# Exploring a minibinder's interface with a Rap1a/Tai family immunity protein

Target, from Methylobacterium oxalidis: MRRPLVWAVPLLLVSSVHVEAMSGNELHELCKAPSTSQRYALGLRYTLGEMSAADASGSARRSYCRAYGMKVEQAHRTVCRWLKLNPRHRHEAAGPLVGSALREIWPCAKQL

Starting minibinder, 80 residues: MSEKEEELVENAAVLLYVRSSDGESEESLIKALADFVKEAGSEDLPELLDLVLDGFSRKSGASKETIERIYKGVVEEVKQ

Backbone model:
Amino acid sequence: MRRPLVWAVPLLLVSSVHVEAMSGNELHELCKAPSTSQRYALGLRYTLGEMSAADASGSARRSYCRAYGMKVEQAHRTVCRWLKLNPRHRHEAAGPLVGSALREIWPCAKQL
Amino acid sequence: MSEKEEELVENAAVLLYVRSSDGESEESLIKALADFVKEAGSEDLPELLDLVLDGFSRKSGASKETIERIYKGVVEEVKQ
């Protein structure tokens, strides 16, 4: 079943999880909060979680490639900027949007 | 501890962890946490700080001495 952040989430998920998947609209709102606020921290935590899941899935199918020296909050600000510039996508689930945003700036190198 | 308080603690610990991992200074972490707890409006600041910094320590591996300096710095910053 779904992990954070849905109501009626499968019991295998953390007890503090949302029952519904976060939308790009919701993540965009968290992005706009002051950078030391609880809301901003939640958005930052979401981006970190998506990056960690991508790292855990292995490098073969990763949708973006971490550049040398890329920092987590730099990645998060990139996601936030992308959401600002792509309002037509905000209704979609936030997880895939994090990947799309990071791939746009940090694409994996082509290997020919 | 309530679900809301658990979320608050985890959000703060992650904020500190990310910024520490990104190379932000101890002073910057102190100011960020002070601003965070002022906005949160906790009824028990010592307890909140203990929980947040325990979470930060577990994530970052920060030394006890570092944790104590951050705690003291936040208490002092919040007084102002």

The site includes the target's Ser35–Ser37 loop, a helix carrying Gln38, Leu42, Leu44, Arg45 and Leu48, and a patch formed by Lys71, Val72 and Glu73. The binder meets it mainly through helices 1 and 2. No experiment stands behind the structures or binding outcomes here; all are computed predictions.

Each candidate is made from the running best, initially the starting design. Residues below belong to the binder unless marked as the target's.

## 1. What does p.Asn11Phe + p.Asp35His do to complex formation?

Complex formation is predicted to be strongly disfavoured. In the running best, Asn11 hydrogen-bonds to target Arg45 and rests against target Leu42, while Asp35 touches target Thr36. Phenylalanine cannot keep that hydrogen bond, which may matter, but the candidate cannot be placed reliably on the target.

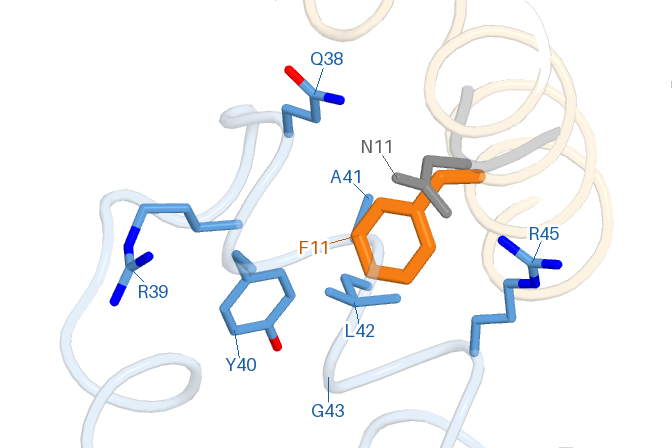
The p.Asn11Phe mutation, overlaid on the earlier pose near target Leu42 and Arg45, with the old side chain gray, the new one orange and target residues blue. These views use one predicted model apiece and draw its polar contacts as dashes; some don't hold up in repeat predictions, and the text doesn't count them.

## 2. How would affinity compare with p.Glu10Leu + p.Glu39Pro?

Predicted affinity is roughly unchanged, and the running best stays. Leu10 lies against target Arg45 as glutamate does, while Pro39 gives up a helix 2 contact with target Ser37. Neither glutamate appears essential.

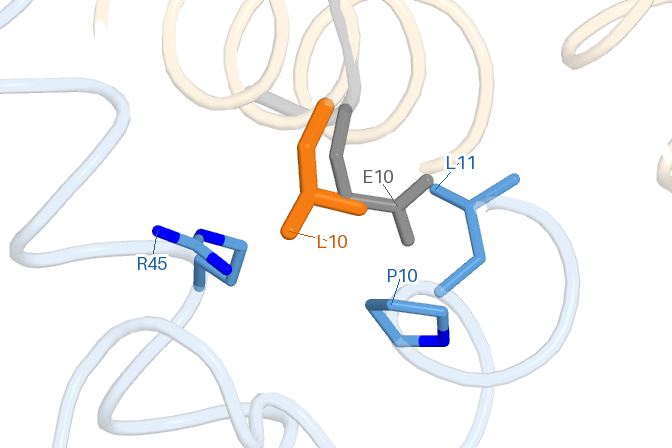
The p.Glu10Leu mutation near target Arg45, with the old binder overlaid on the new pose.

## 3. Is p.Phe36Ile harmful or helpful to the complex?

It is predicted to be harmful. Phe36, on helix 2, sits against target Ser37 and Gln38. Branched, nonpolar isoleucine may fit this polar edge poorly, although its own placement is uncertain.

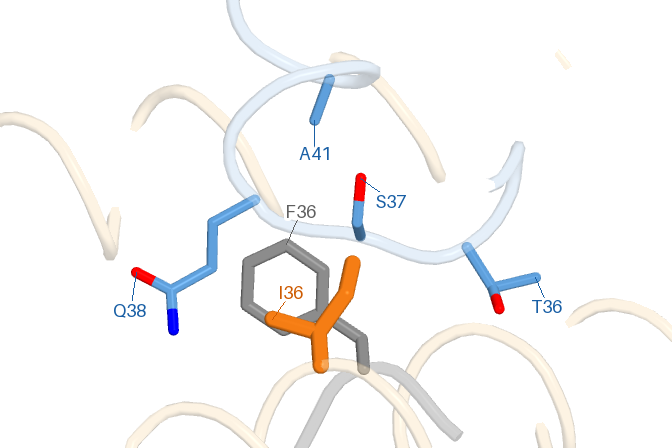
The p.Phe36Ile mutation beside target Ser37 and Gln38.

## 4. What's the binding verdict on p.Arg19Gln + p.Phe36Leu?

Much weaker binding is predicted, with no dependable bound structure. Arg19, on helix 1, forms a salt bridge with target Glu73 and hydrogen-bonds to the backbone of target Ser35. Neutral glutamine cannot supply that bridge, though replacing the Phe36 ring may also contribute.

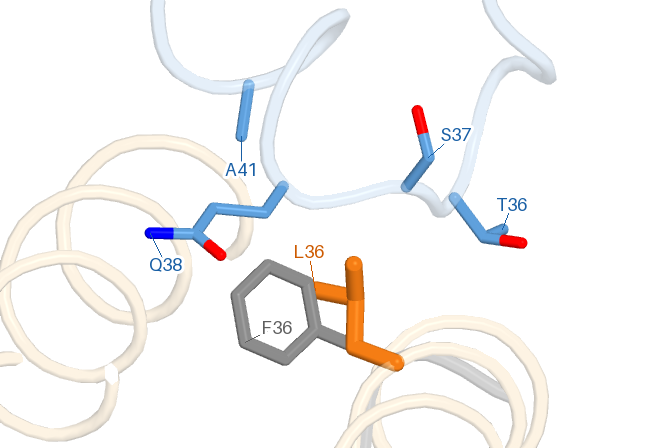
The p.Phe36Leu mutation, overlaid on the earlier pose near target Ser37 and Gln38.

## 5. How does p.Glu3Lys + p.Glu7Arg affect complex formation?

It is predicted to be disfavoured, and the binding geometry is unclear. Glu3 has no consistent target contact, while Glu7 grazes target Gln38, Leu42 and Arg45. Added positive charge early in helix 1 could repel that arginine.

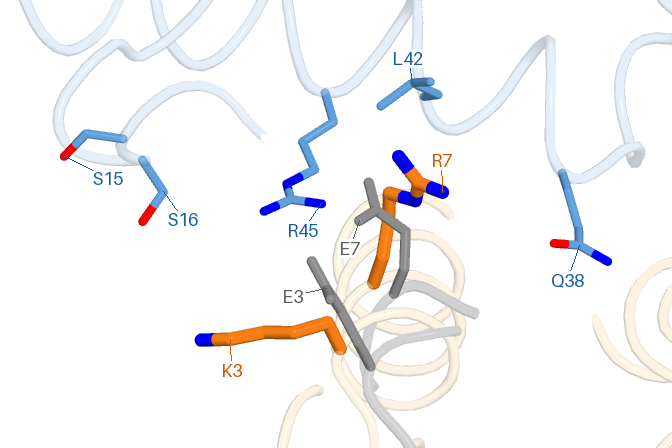
The p.Glu3Lys + p.Glu7Arg mutations with target Gln38, Leu42 and Arg45.

## 6. Where would p.Glu3Met + p.Tyr71Phe leave affinity?

Predicted affinity is much higher, making this the running best. Neither position 3 in helix 1 nor position 71 in helix 4 holds a target contact before or after. Asn11 newly touches target Ala41, but the contacts do not readily explain so large a gain or show which mutation matters.

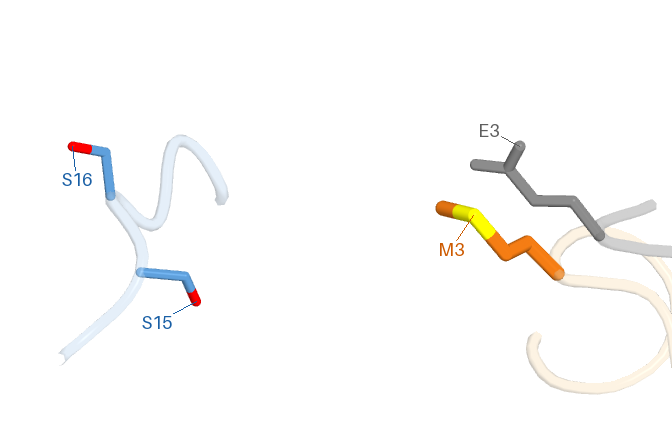
The p.Glu3Met mutation with target Ser15 and Ser16.

## 7. Does p.Glu10Ala + p.Asn11Asp help or harm the complex?

It is predicted to do considerable harm, leaving no trustworthy arrangement. Glu10 leans on target Arg45, and Asn11 hydrogen-bonds to it while touching target Ala41 and Leu42. Aspartate might seem suited to arginine, but its charge may be costly beside those nonpolar residues. Alanine also shortens the reach of position 10.

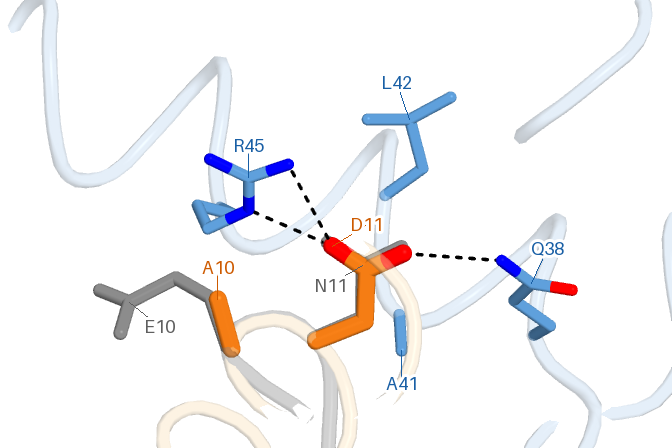
The p.Glu10Ala + p.Asn11Asp mutations near target Ala41, Leu42 and Arg45.

## 8. How does binding fare with p.Tyr17Leu + p.Arg19Glu?

It is predicted to be much weaker. Tyr17 meets target Leu48 in the running best, and Arg19 pairs with target Glu73. Glutamate could turn that attraction into repulsion, but the candidate's position is unresolved and the smaller Leu17 may share responsibility.

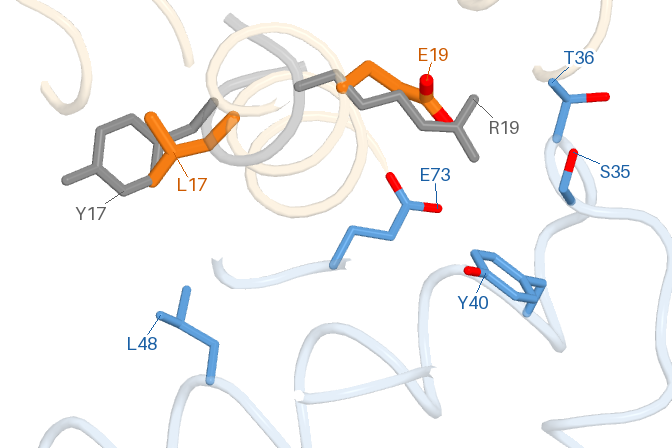
The p.Tyr17Leu + p.Arg19Glu mutations, overlaid on the earlier pose near target Leu48 and Glu73.

## 9. What does p.Val18Ala mean for complex formation?

It is predicted to be disfavoured. Val18, on helix 1, nestles against target Leu44 and Val72, whereas alanine reaches only the latter. Tyr17 also loses target Leu48. New contacts, Leu15 with target Tyr40 and Asp22 with target Val72, apparently fail to compensate for underfilling this hydrophobic patch.

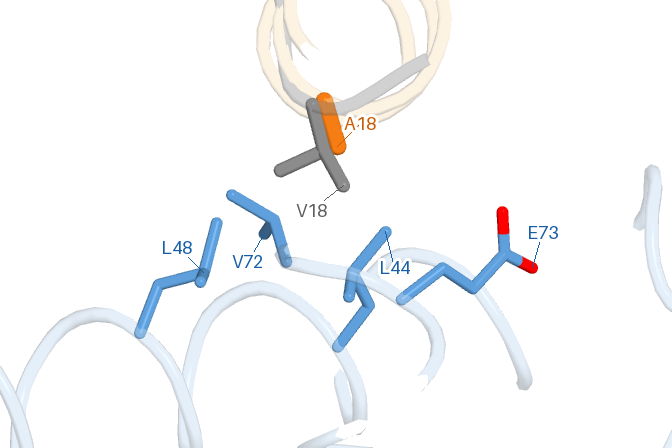
The p.Val18Ala mutation among target Leu44, Leu48 and Val72.

## 10. How would a version carrying p.Leu15Ile + p.Phe36Tyr compare?

Its predicted affinity is much lower, with no settled binding mode. Leu15 only brushes target Ser35, Thr36, Ala41 and Leu44, while Phe36 contacts target Ser37 and Gln38. Altered branching at 15 or the extra hydroxyl at 36 might disturb the fit.

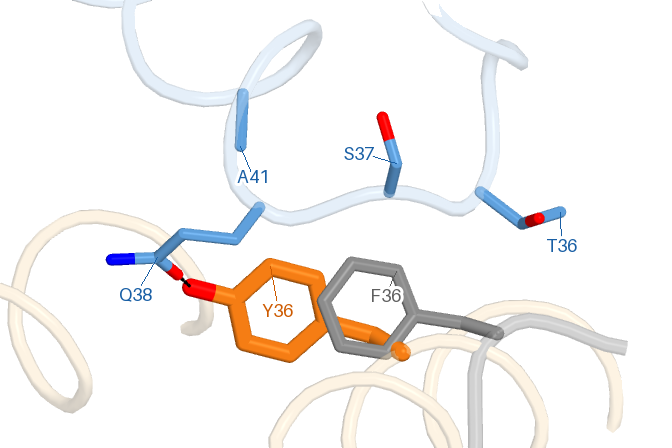
The p.Phe36Tyr mutation beside target Ser37 and Gln38.

## 11. Is p.Glu39Arg + p.Ala40Ser helpful or harmful?

It is predicted to be very harmful. In the running best, Glu39 touches target Ser37 and hydrogen-bonds to the backbone of target Gln38. Arg39 keeps the first contact, reaches target Pro34 and bonds to target Thr36 instead. Position 40 has no stable target contact either way, and Asn11 loses target Ala41. New contacts alone evidently do not ensure improvement.

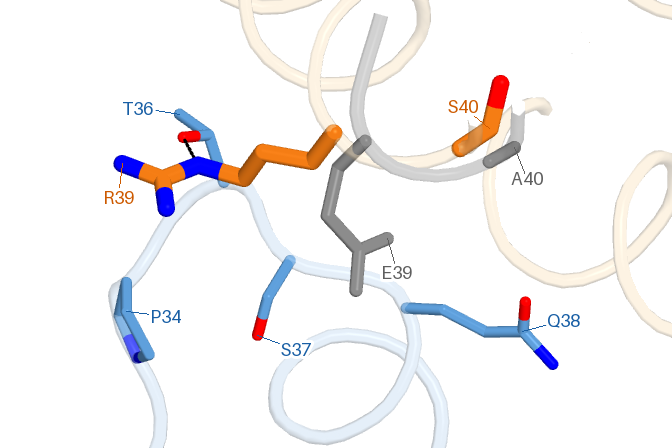
The p.Glu39Arg + p.Ala40Ser mutations near target Pro34, Thr36, Ser37 and Gln38.

## 12. What's the verdict on p.Glu7Arg + p.Glu39Ser?

Binding is predicted to weaken sharply, and no reliable complex emerges. Glu7 skims target Arg45, so arginine could again bring like charges together. Serine may also be too short to reproduce the contacts of Glu39 with target Ser37 and Gln38.

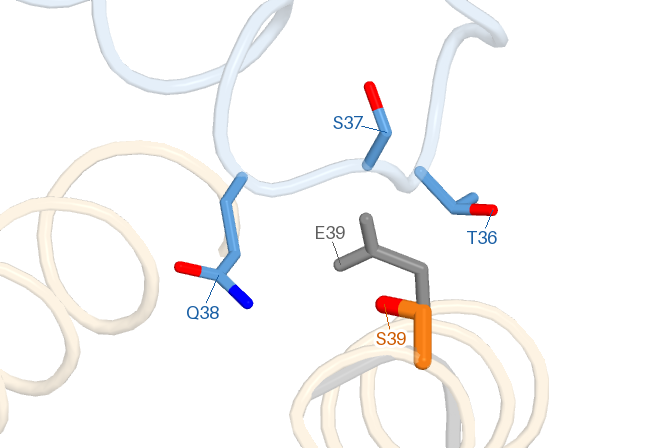
The p.Glu39Ser mutation, overlaid on the earlier pose near target Ser37 and Gln38.

## 13. How does complex formation respond to p.Val14Lys + p.Asp22Tyr?

It is predicted to be strongly disfavoured. Val14 lies against target Arg45, while Asp22 engages target Lys71 and hydrogen-bonds to the backbone of target Val72 and Glu73. Lysine could repel the arginine and tyrosine could crowd that backbone, though the new contacts cannot be established.

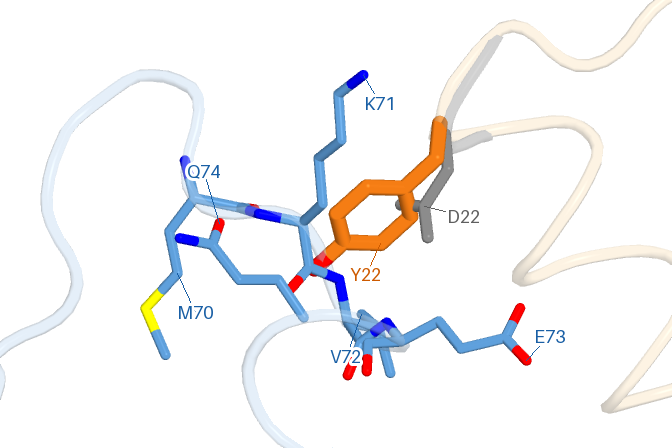
The p.Asp22Tyr mutation, overlaid on the earlier pose near target Lys71, Val72 and Glu73.

## 14. What would p.Leu15Ile + p.Asp22Tyr do to affinity?

Predicted affinity is much lower, without a convincing placement. Leu15 touches the target only lightly, so losing the hydrogen bonds of Asp22 is a tempting explanation. However, both mutations appear in other poorly performing pairs, and neither is tested alone.

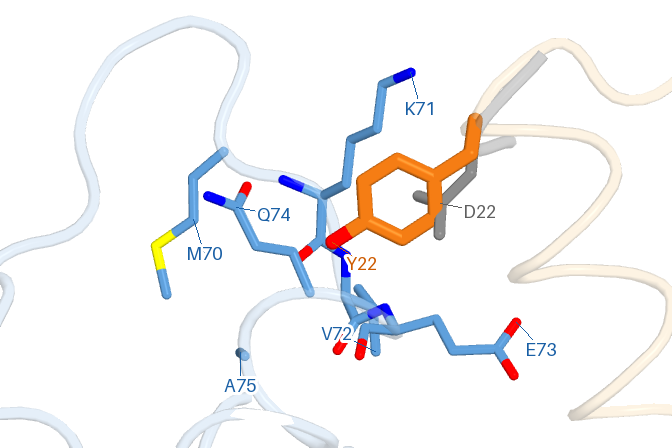
The p.Asp22Tyr mutation, overlaid on the earlier pose beside target Met70 through Ala75.

## 15. Does p.Val14Glu + p.Arg19Thr harm or help the complex?

Severe harm is predicted, and the bound geometry is uncertain. Replacing Val14 with glutamate could in principle attract neighbouring target Arg45. Any such benefit seems outweighed, perhaps by lost valine packing or because short, neutral threonine cannot link target Ser35 and Glu73 as Arg19 does.

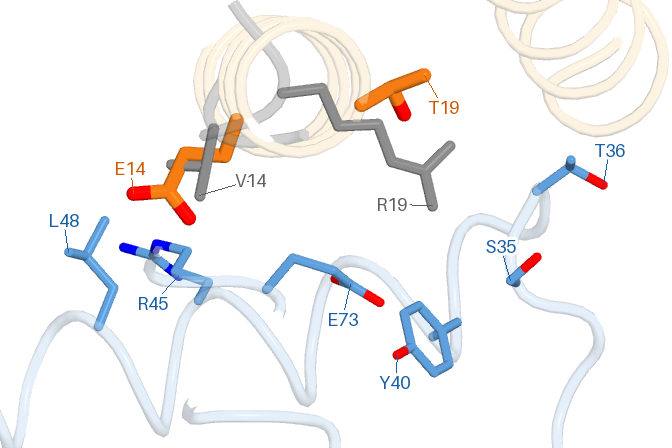
The p.Val14Glu + p.Arg19Thr mutations with target Ser35, Arg45 and Glu73.

## 16. What becomes of binding with p.Asp22Asn + p.Ser42Asn?

It is predicted to be much weaker, with no clear pose. Asn22 would remove a negative charge near target Glu73, but may accept hydrogen bonds from the target backbone less well than aspartate. Ser42 has no lasting target contact, yet changing its loop could matter too.

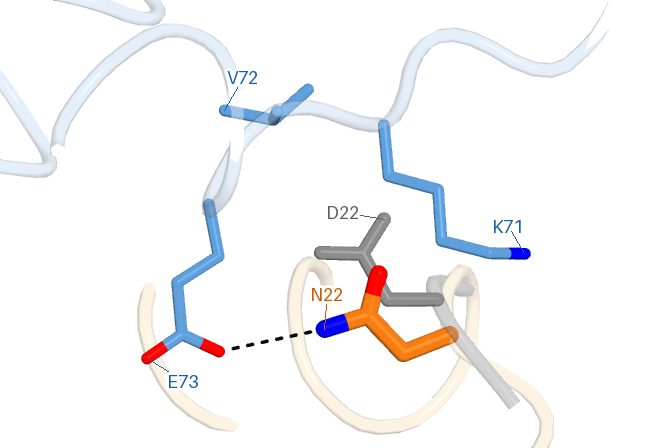
The p.Asp22Asn mutation beside target Lys71, Val72 and Glu73.

## 17. What effect does p.Glu24His have on complex formation?

Complex formation is predicted to be favoured, and the mutation joins the running best. Glu24, in a loop, places negative charge close to target Glu73. Largely neutral histidine makes only glancing contact there, suggesting that the gain comes from relieving repulsion.

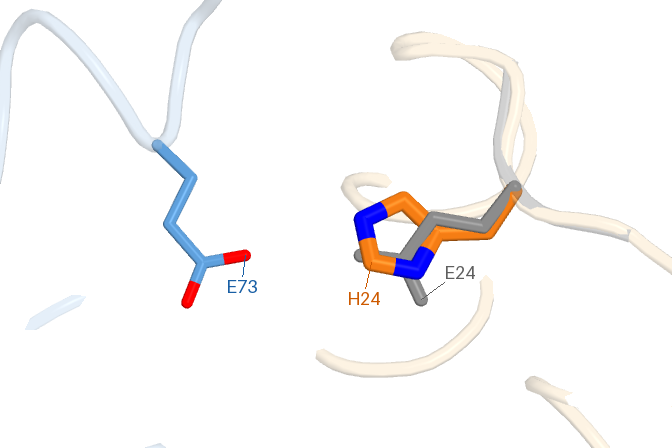
The p.Glu24His mutation near target Glu73, with the old binder overlaid on the new pose.

## 18. How would affinity compare after p.Phe36Asn + p.Glu39Thr?

Predicted affinity is higher, and both mutations are kept. Where Phe36 rests on target Ser37 and Gln38, Asn36 hydrogen-bonds to target Gln38 and the backbone of target Thr36. Thr39 lets go of target Ser37, while Leu8 gains a backbone hydrogen bond to target Gln38. A small amide plausibly suits this polar edge, though neither mutation can take sole credit.

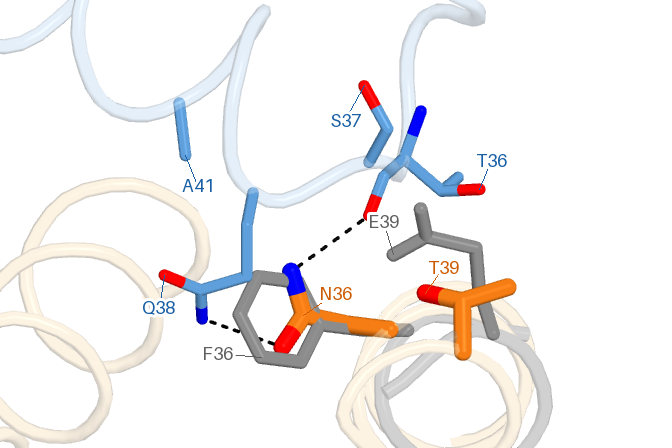
The p.Phe36Asn + p.Glu39Thr mutations near target Thr36, Ser37 and Gln38.

## Which design comes out best?

Candidate 18 carries p.Glu3Met + p.Glu24His + p.Phe36Asn + p.Glu39Thr + p.Tyr71Phe. It is predicted to bind far better than the starting design, with a confidently modelled interface.

Its sequence: MSMKEEELVENAAVLLYVRSSDGHSEESLIKALADNVKTAGSEDLPELLDLVLDGFSRKSGASKETIERIFKGVVEEVKQ

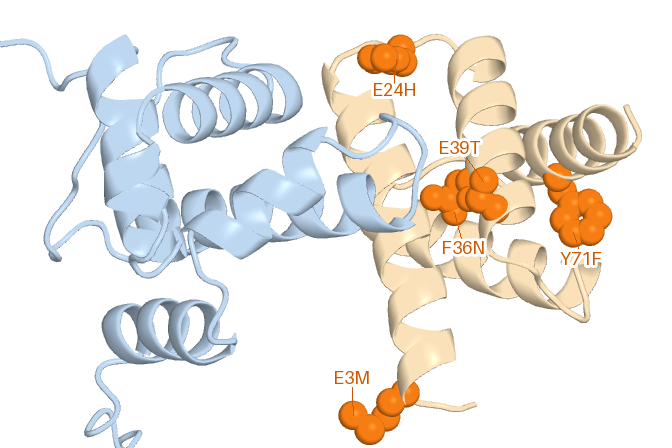
The whole final complex, with the target pale blue, the binder pale orange and side chains that differ from the start as orange spheres.

## What does this target want from a binder?

The predictions favour a helix 1 that combines nonpolar packing with polar anchors. Val14 meets target Arg45, Tyr17 covers target Leu48, and Val18 fits target Leu44 and Val72 better than alanine does. Around them, the Asn11 amide bonds to target Gln38 and Arg45, long, positive Arg19 links target Ser35 and Glu73, and compact Asp22 engages the backbone of target Val72 and Glu73. Most of these preferences are inferred from paired mutations.

At the edges, the predictions favour an acid at 7, which ends up in a salt bridge with target Arg45, histidine over glutamate at 24, and hydrogen-bonding Asn36 together with Thr39. The Met3 and Phe71 pair is also favoured, for unclear reasons.

They argue against positive charge near target Arg45, replacing the anchors at 11, 19 and 22, shrinking position 18, and putting isoleucine at 36.